Client: What is the target?

Consultant: It is a bacterial protein, or possibly one domain of it, known as a nucleotide modification associated domain-containing protein. The site is mostly helical, formed by the start of the chain and a stretch further along.

Client: The binder is a nanobody, numbered sequentially along its chain, and these are the sequences.

Target: MTFEMVLKQMQAVHEAKNADYGNSFELAADLLGRPVVEVLLSRMIDKVSRAANLVRSGQAAVADESLADTLLDLANYSVLAMLALRDRGAVEYSR

Starting nanobody: QVQLVETGGGLVQPGGSLKLSCAASGSSVSTYVMGWYRQAPGKQRELVATMYPKGSTYSEDSVKGRFTISRDNAKNTVYLQMNSLKPEDTAVYYCNALSTSGDFEEYWGQGTQVTVSS

Predicted starting complex, target first:
Amino acid sequence: MTFEMVLKQMQAVHEAKNADYGNSFELAADLLGRPVVEVLLSRMIDKVSRAANLVRSGQAAVADESLADTLLDLANYSVLAMLALRDRGAVEYSR
Amino acid sequence: QVQLVETGGGLVQPGGSLKLSCAASGSSVSTYVMGWYRQAPGKQRELVATMYPKGSTYSEDSVKGRFTISRDNAKNTVYLQMNSLKPEDTAVYYCNALSTSGDFEEYWGQGTQVTVSS
Repeated sequence: MTFEMVLKQMQAVHEAKNADYGNSFELAADLLGRPVVEVLLSRMIDKVSRAANLVRSGQAAVADESLADTLLDLANYSVLAMLALRDRGAVEYSR
Repeated sequence: QVQLVETGGGLVQPGGSLKLSCAASGSSVSTYVMGWYRQAPGKQRELVATMYPKGSTYSEDSVKGRFTISRDNAKNTVYLQMNSLKPEDTAVYYCNALSTSGDFEEYWGQGTQVTVSS
């Protein structure tokens, strides 16, 4: 297993979720009146909490969302947050 | 589990074309990150092209414009169309299937030889 392989897995997960949910982060940020980075951080906190619970309970491999799956989501949210910080115009909402 | 079998390799002159096939059994190719890799003698295996489950594709700069990855879900097969072949494309070509979950499952075919020589 290599770093590059994990990046490919991250890309595949990103594409699947983007096709299904599109600009849901931007919509949520608009509805709440909050920056998109804050919405992403909230979802990252949920993923960290789940990861901690899986480790503490000893169920890291057998849950319906495994620890590894949770960490892939967390990694992708970090990338999205960086993109939102650098490309503020790319996250505009329609009103 | 998925088993991968590559076919379509052979000897071809510079400027020629080949189409490689990667037939899969056991699971659908549409659920994996599918890739073509190549390894020339004495070199490390290198990525050539990638197809993601939703159909997006990526090709390395050295083959961009010349090689095209494609997929036929009904035949459960991934292809590599290789055009304008050069001697430096000579290698064993491998098909790869990478799981989209964090379980790190990866499967390789046995490879097919491509030789570009006059």

Consultant: Every structure and every change in binding here is predicted, and none is measured. Each design is made from and compared with the reference, the best design so far.

Client: What happens with phenylalanine 104 to alanine, in the binder's CDR3 loop?

Consultant: Computed binding goes up, and this becomes the reference. The starting nanobody has no reliable placement on the target, whereas Ala104 now grazes the target's Met5 and Gln9. With no earlier contacts to compare, the reason for the gain is unclear.

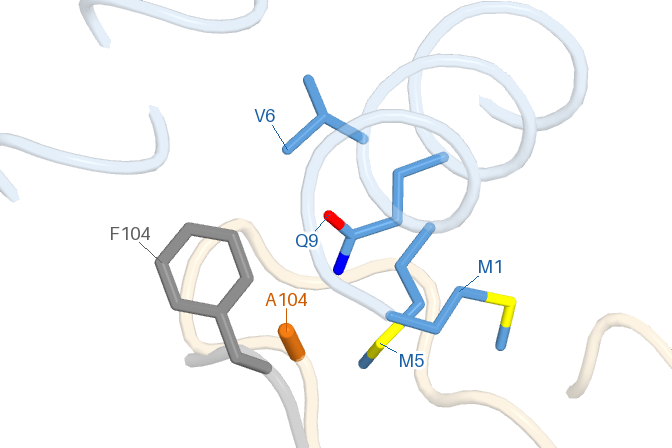
Phenylalanine 104 to alanine near the target's Met1, Met5, Val6 and Gln9, with the old side chain gray, the new one orange and target residues blue. Throughout, dashed lines are the polar contacts of just the one model drawn; the text counts only contacts that most of the models share.

Client: And tyrosine 52 to phenylalanine, in CDR2?

Consultant: That is a poorer predicted binder, so tyrosine stays. Tyr52 lies against the target's Lys8, Gln11, Ala12 and Glu15. Phenylalanine loses Glu15, and the binder's Leu98 also comes away from the target's Lys8. The two side chains differ only by a hydroxyl, which probably extends the ring's reach and suits these polar neighbours.

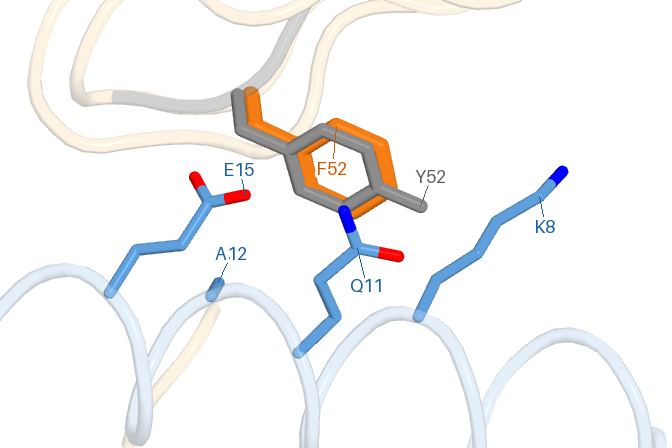
Tyrosine 52 to phenylalanine beside the target's Lys8, Gln11, Ala12 and Glu15.

Client: How about tyrosine 58 to asparagine, also in CDR2?

Consultant: By the model, it is less likely to bind, and the reference stands. Tyr58 only brushes the target's Gln11, yet with the shorter asparagine the complex has no dependable arrangement. So light a contact does not readily explain the loss.

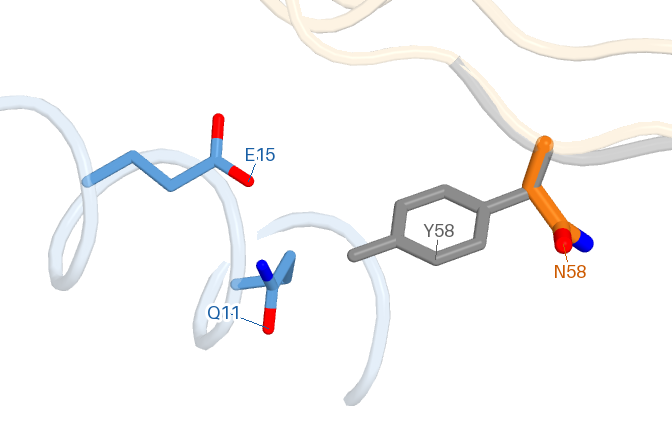
Tyrosine 58 to asparagine, laid onto the reference pose, with the target's Gln11 and Glu15.

Client: What does threonine 100 to tryptophan do in CDR3?

Consultant: Computed binding goes down sharply, so the replacement is dropped. Thr100 rests on the target's Ala12, while the tryptophan design finds no convincing fit. An alanine lets a partner come close to the helix, and there may be no room for a large double ring.

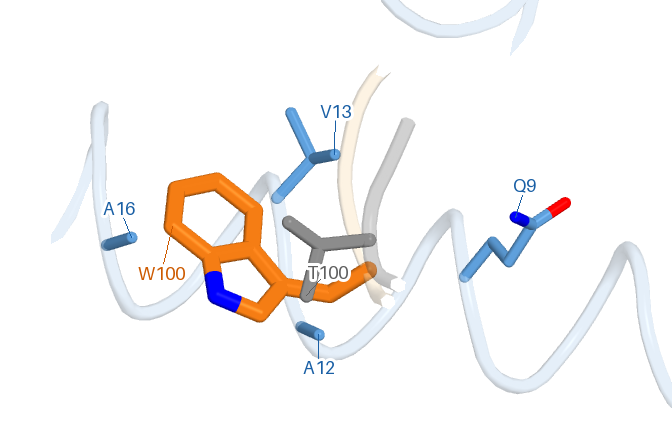
Threonine 100 to tryptophan near the target's Gln9, Ala12, Val13 and Ala16.

Client: And threonine 100 to aspartate?

Consultant: This too is a much poorer predicted binder, and threonine remains. Its contact with the target's Ala12 again gives way to an uncertain placement. Aspartate is about the size of threonine, so the likelier cost is pressing a charge against a nonpolar surface, where it sheds water without gaining a partner.

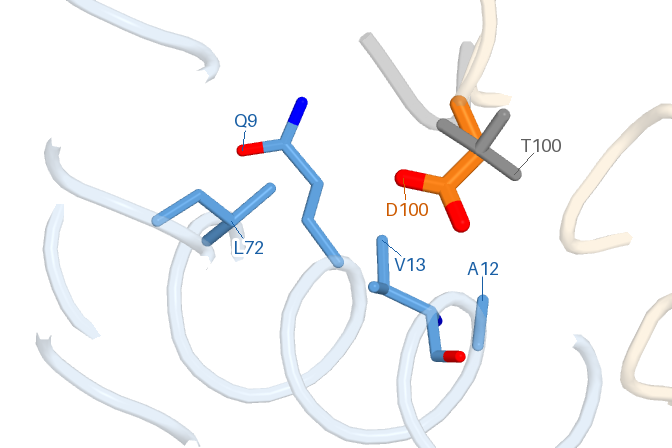
Threonine 100 to aspartate, laid onto the reference pose, with the target's Gln9, Ala12, Val13 and Leu72.

Client: What about serine 56 to glycine, in CDR2?

Consultant: The model makes it far less likely to bind, and serine is kept. Ser56 forms a hydrogen bond with the target's Glu15, and with glycine the nanobody has no settled position. Glycine lacks a hydroxyl to offer the carboxylate and also loosens the backbone, either of which could matter.

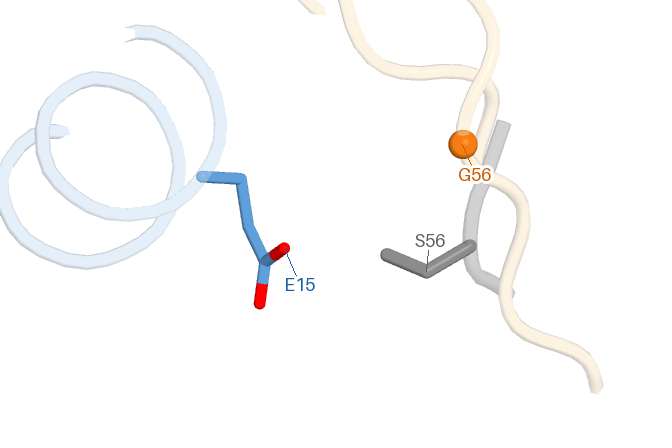
Serine 56 to glycine beside the target's Glu15.

Client: Suppose CDR3 takes both threonine 100 to proline and serine 101 to histidine?

Consultant: The pair gives a better predicted binder, and both enter the reference. Where Thr100 rests on the target's Ala12, Pro100 lightly touches Gln9, Ala12, Val13 and Leu72. Ser101 has a backbone hydrogen bond to the target's Gln9, whereas His101 only skims Gln9 and Asp69. The binder's Leu98 also loses its contact with Gln9.

These lighter contacts do not obviously account for the gain. Compact, uncharged proline may suit this largely nonpolar patch and stiffen the loop, but neither replacement can be credited alone.

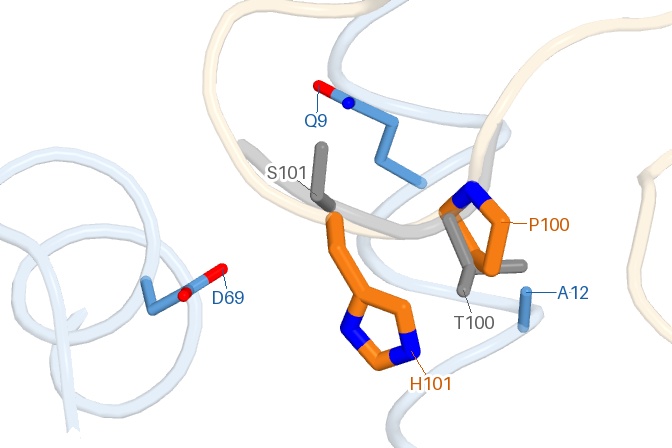
Threonine 100 to proline and serine 101 to histidine, with the target's Gln9, Ala12 and Asp69.

Client: How does alanine 104 to tryptophan fare?

Consultant: Computed binding goes down, so alanine stays. In the current reference Ala104 sits against the target's Met1, and tryptophan lies on Val6 and Gln9 instead. Elsewhere, the binder's Leu47 meets the target's Lys8, Leu98 regains Gln9, and the backbone of His101 hydrogen bonds to Gln9. Added contacts need not improve a prediction. Perhaps leaving Met1 or accommodating so large a ring costs more than they return.

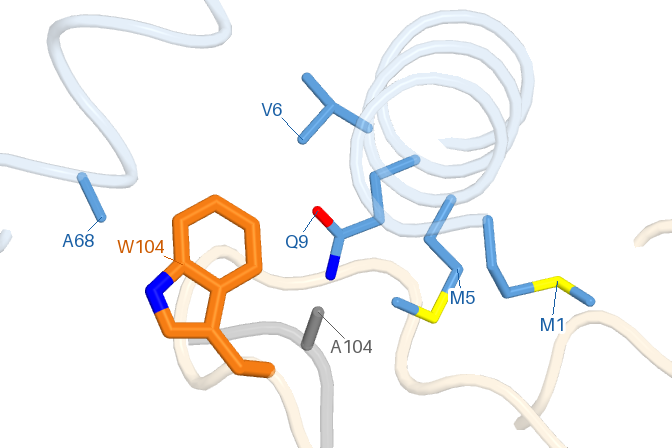
Alanine 104 to tryptophan among the target's Met1, Met5, Val6, Gln9 and Ala68.

Client: And tyrosine 52 to leucine together with alanine 104 to valine?

Consultant: That design is much less likely to bind, by the model, and neither replacement is kept. In the reference, Tyr52 covers the target's Lys8, Gln11, Ala12 and Glu15, and Ala104 meets Met1. With both changed, no trustworthy complex emerges, and this design alone cannot tell us which is responsible.

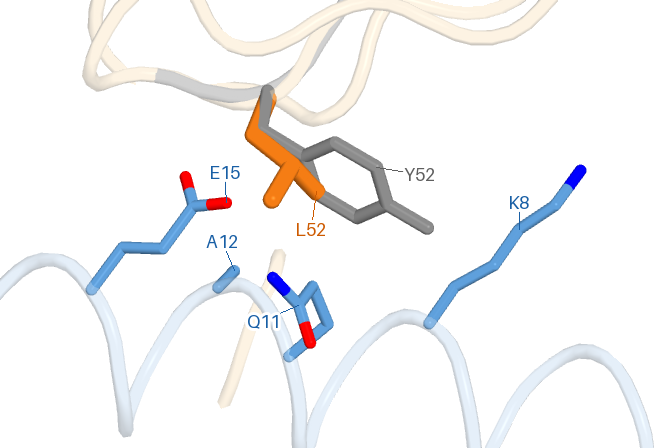
Tyrosine 52 to leucine, laid onto the reference pose, with the target's Lys8, Gln11, Ala12 and Glu15.

Client: What about tyrosine 52 to leucine by itself?

Consultant: Computed binding again goes down steeply, leaving the reference unchanged. Tyrosine's contacts along the target helix, from Lys8 to Glu15, are replaced by no clear binding position. Leucine is hydrophobic but has neither the flat ring nor the polar tip, so it probably cannot span that stretch. It is enough to cause a large loss, which leaves the effect of valine at 104 unknown.

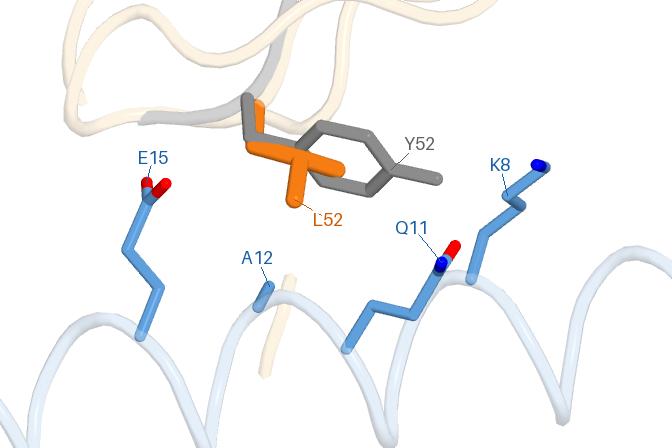
Tyrosine 52 to leucine beside the target's Lys8, Gln11, Ala12 and Glu15.

Client: What comes of serine 99 to threonine, in CDR3?

Consultant: It is more likely to bind, by the model, and becomes the reference. Serine and threonine make the same backbone hydrogen bond to the target's Gln9, so the differences lie elsewhere. The binder's His101 gains a backbone hydrogen bond to Gln9 and Leu47 reaches the target's Lys8, while the binder's Pro53 leaves the target's Ala12. Threonine's branched side chain restricts the backbone and may hold the loop in a shape that suits Gln9.

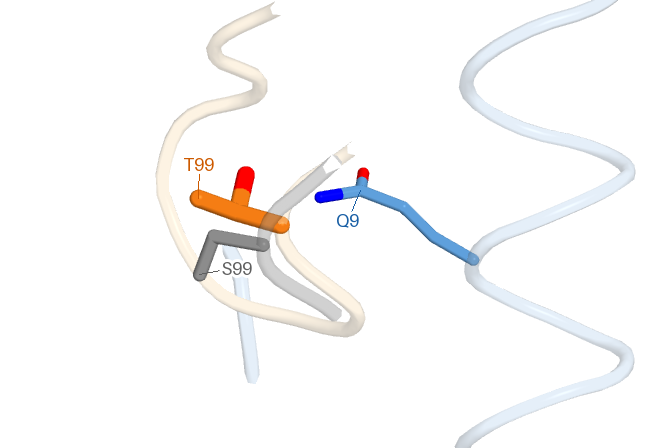
Serine 99 to threonine beside the target's Gln9.

Client: And aspartate 103 to leucine, in the same loop?

Consultant: Computed binding goes up, and Leu103 is carried forward. Asp103 has only glancing contact with the target's Gln9 and Ala68. Leucine settles against Asp64, Glu65 and Ala68 and makes a backbone hydrogen bond to Glu65, although the binder's Val33 loses contact with the target's Lys8. Aspartate is probably repelled by this acidic patch, whereas leucine can lie on the alanine and the carbon portions of the acidic side chains.

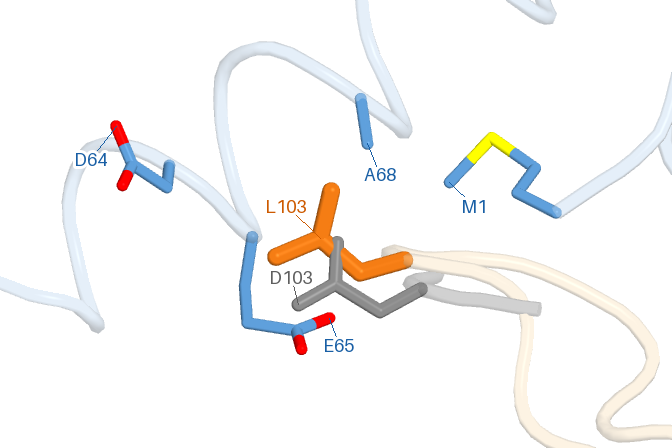
Aspartate 103 to leucine with the target's Met1, Asp64, Glu65 and Ala68.

Client: How about glycine 102 to tyrosine with leucine 103 to histidine?

Consultant: Together they make a far poorer predicted binder, and neither is adopted. The backbone of Gly102 hydrogen bonds to the target's Gln9 and Asp69, next to Leu103 on the acidic patch. After the replacements, the nanobody cannot be placed with confidence. Glycine may permit a close approach that tyrosine blocks, or histidine may fit less well than leucine, and the two effects cannot be separated.

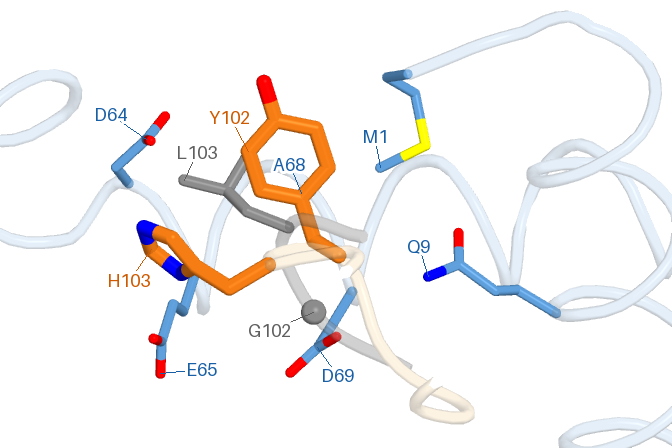
Glycine 102 to tyrosine and leucine 103 to histidine, with the target's Met1, Gln9, Asp64, Glu65, Ala68 and Asp69.

Client: What does tyrosine 52 to glycine do?

Consultant: Computed binding goes down a long way, so Tyr52 remains. Glycine removes the whole side chain that lies on the target's Lys8, Gln11, Ala12 and Glu15, and no reliable pose survives. Taken with phenylalanine and leucine, this suggests that the ring provides much of the support and the hydroxyl adds to it.

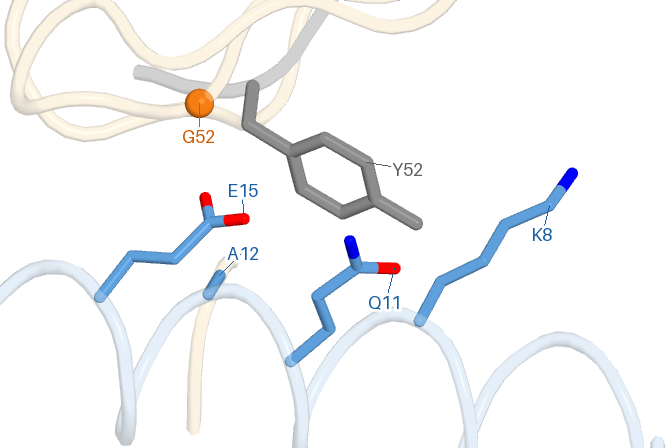
Tyrosine 52 to glycine beside the target's Lys8, Gln11, Ala12 and Glu15.

Client: And alanine 104 to phenylalanine, restoring the starting residue?

Consultant: Computed binding is about the same, and the reference keeps alanine. Ala104 now contacts the target's Met1 and Met5, while phenylalanine lies across Thr2, Met5, Val6 and Gln9, apparently an even trade. Alanine's advantage in the starting nanobody does not recur, so the preference here seems to depend on the rest of the loop.

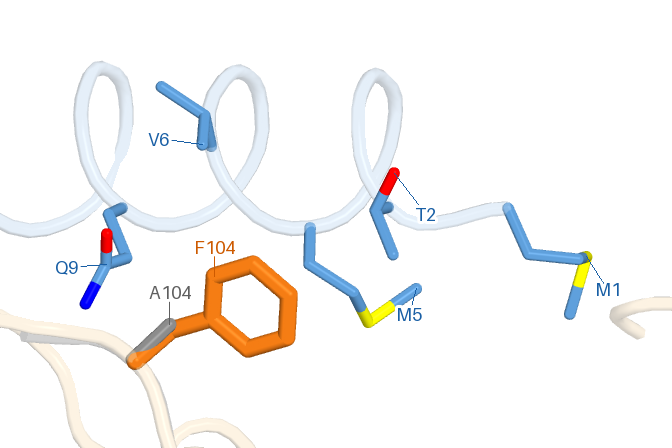
Alanine 104 to phenylalanine with the target's Met1, Thr2, Met5, Val6 and Gln9.

Client: What about leucine 103 to proline with glutamate 105 to histidine, both in CDR3?

Consultant: The result is a poorer predicted binder, so the reference holds. Pro103 still lies on the target's Asp64, Glu65 and Ala68, but leucine's backbone hydrogen bond to Glu65 is gone. Glu105 grazes the target's Met5, whereas His105 makes no lasting contact. The binder's Val33 does regain the target's Lys8. Proline has no backbone NH to donate, a plausible cause of the loss, though histidine may contribute.

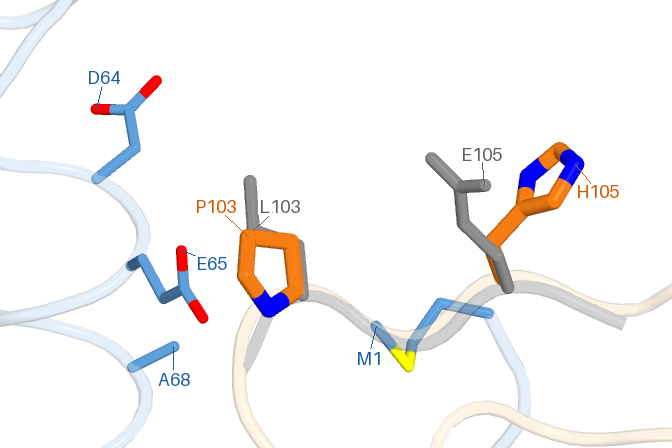
Leucine 103 to proline and glutamate 105 to histidine, with the target's Met1, Asp64, Glu65 and Ala68.

Client: Which design comes out best overall?

Consultant: The one that introduces Leu103, carrying Thr99, Pro100, His101 and Ala104 with it. It is a far better predicted binder than the starting nanobody, and its interface is modelled with confidence.

Its sequence is: QVQLVETGGGLVQPGGSLKLSCAASGSSVSTYVMGWYRQAPGKQRELVATMYPKGSTYSEDSVKGRFTISRDNAKNTVYLQMNSLKPEDTAVYYCNALTPHGLAEEYWGQGTQVTVSS

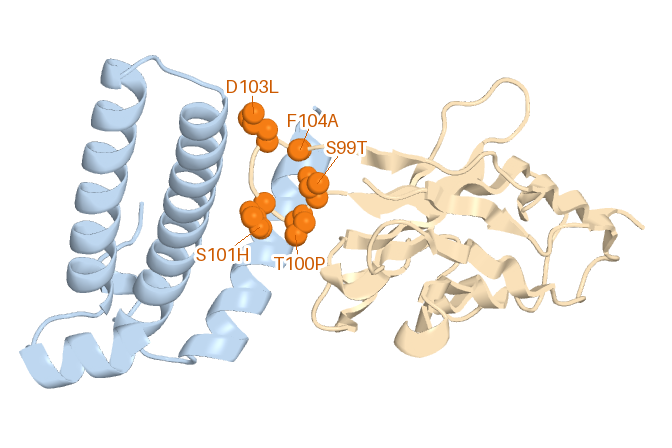
The whole final complex, with the target pale blue, the binder pale orange and the side chains that differ from the start as orange spheres.

Client: So what does this target want from a binder?

Consultant: In CDR2, the predictions favor tyrosine at 52, spread along the target's first helix, and serine at 56, hydrogen bonded to Glu15. Nearby, the binder's Lys54 lies on the target's Glu15, Ala16 and Ala19. The framework meets the target's Lys8 through a hydrogen bond from Tyr37 and packing by Leu47.

In CDR3, they favor a loop whose backbone hydrogen bonds to the target's Gln9 through Thr99, His101 and Gly102, with the latter two also bonding to Asp69. Position 100 seems to need a compact, uncharged side chain, and 103 a nonpolar one that preserves the backbone bond to the target's Glu65. The binder's Leu98, Ala104 and Glu106 cover the target's Met5, and phenylalanine serves about as well at 104.

The predictions argue against replacing Tyr52, glycine at 56, asparagine at 58, tryptophan or aspartate at 100, aspartate at 103 and tryptophan at 104. They also disfavor Tyr102 with His103, and Pro103 with His105, though only as pairs.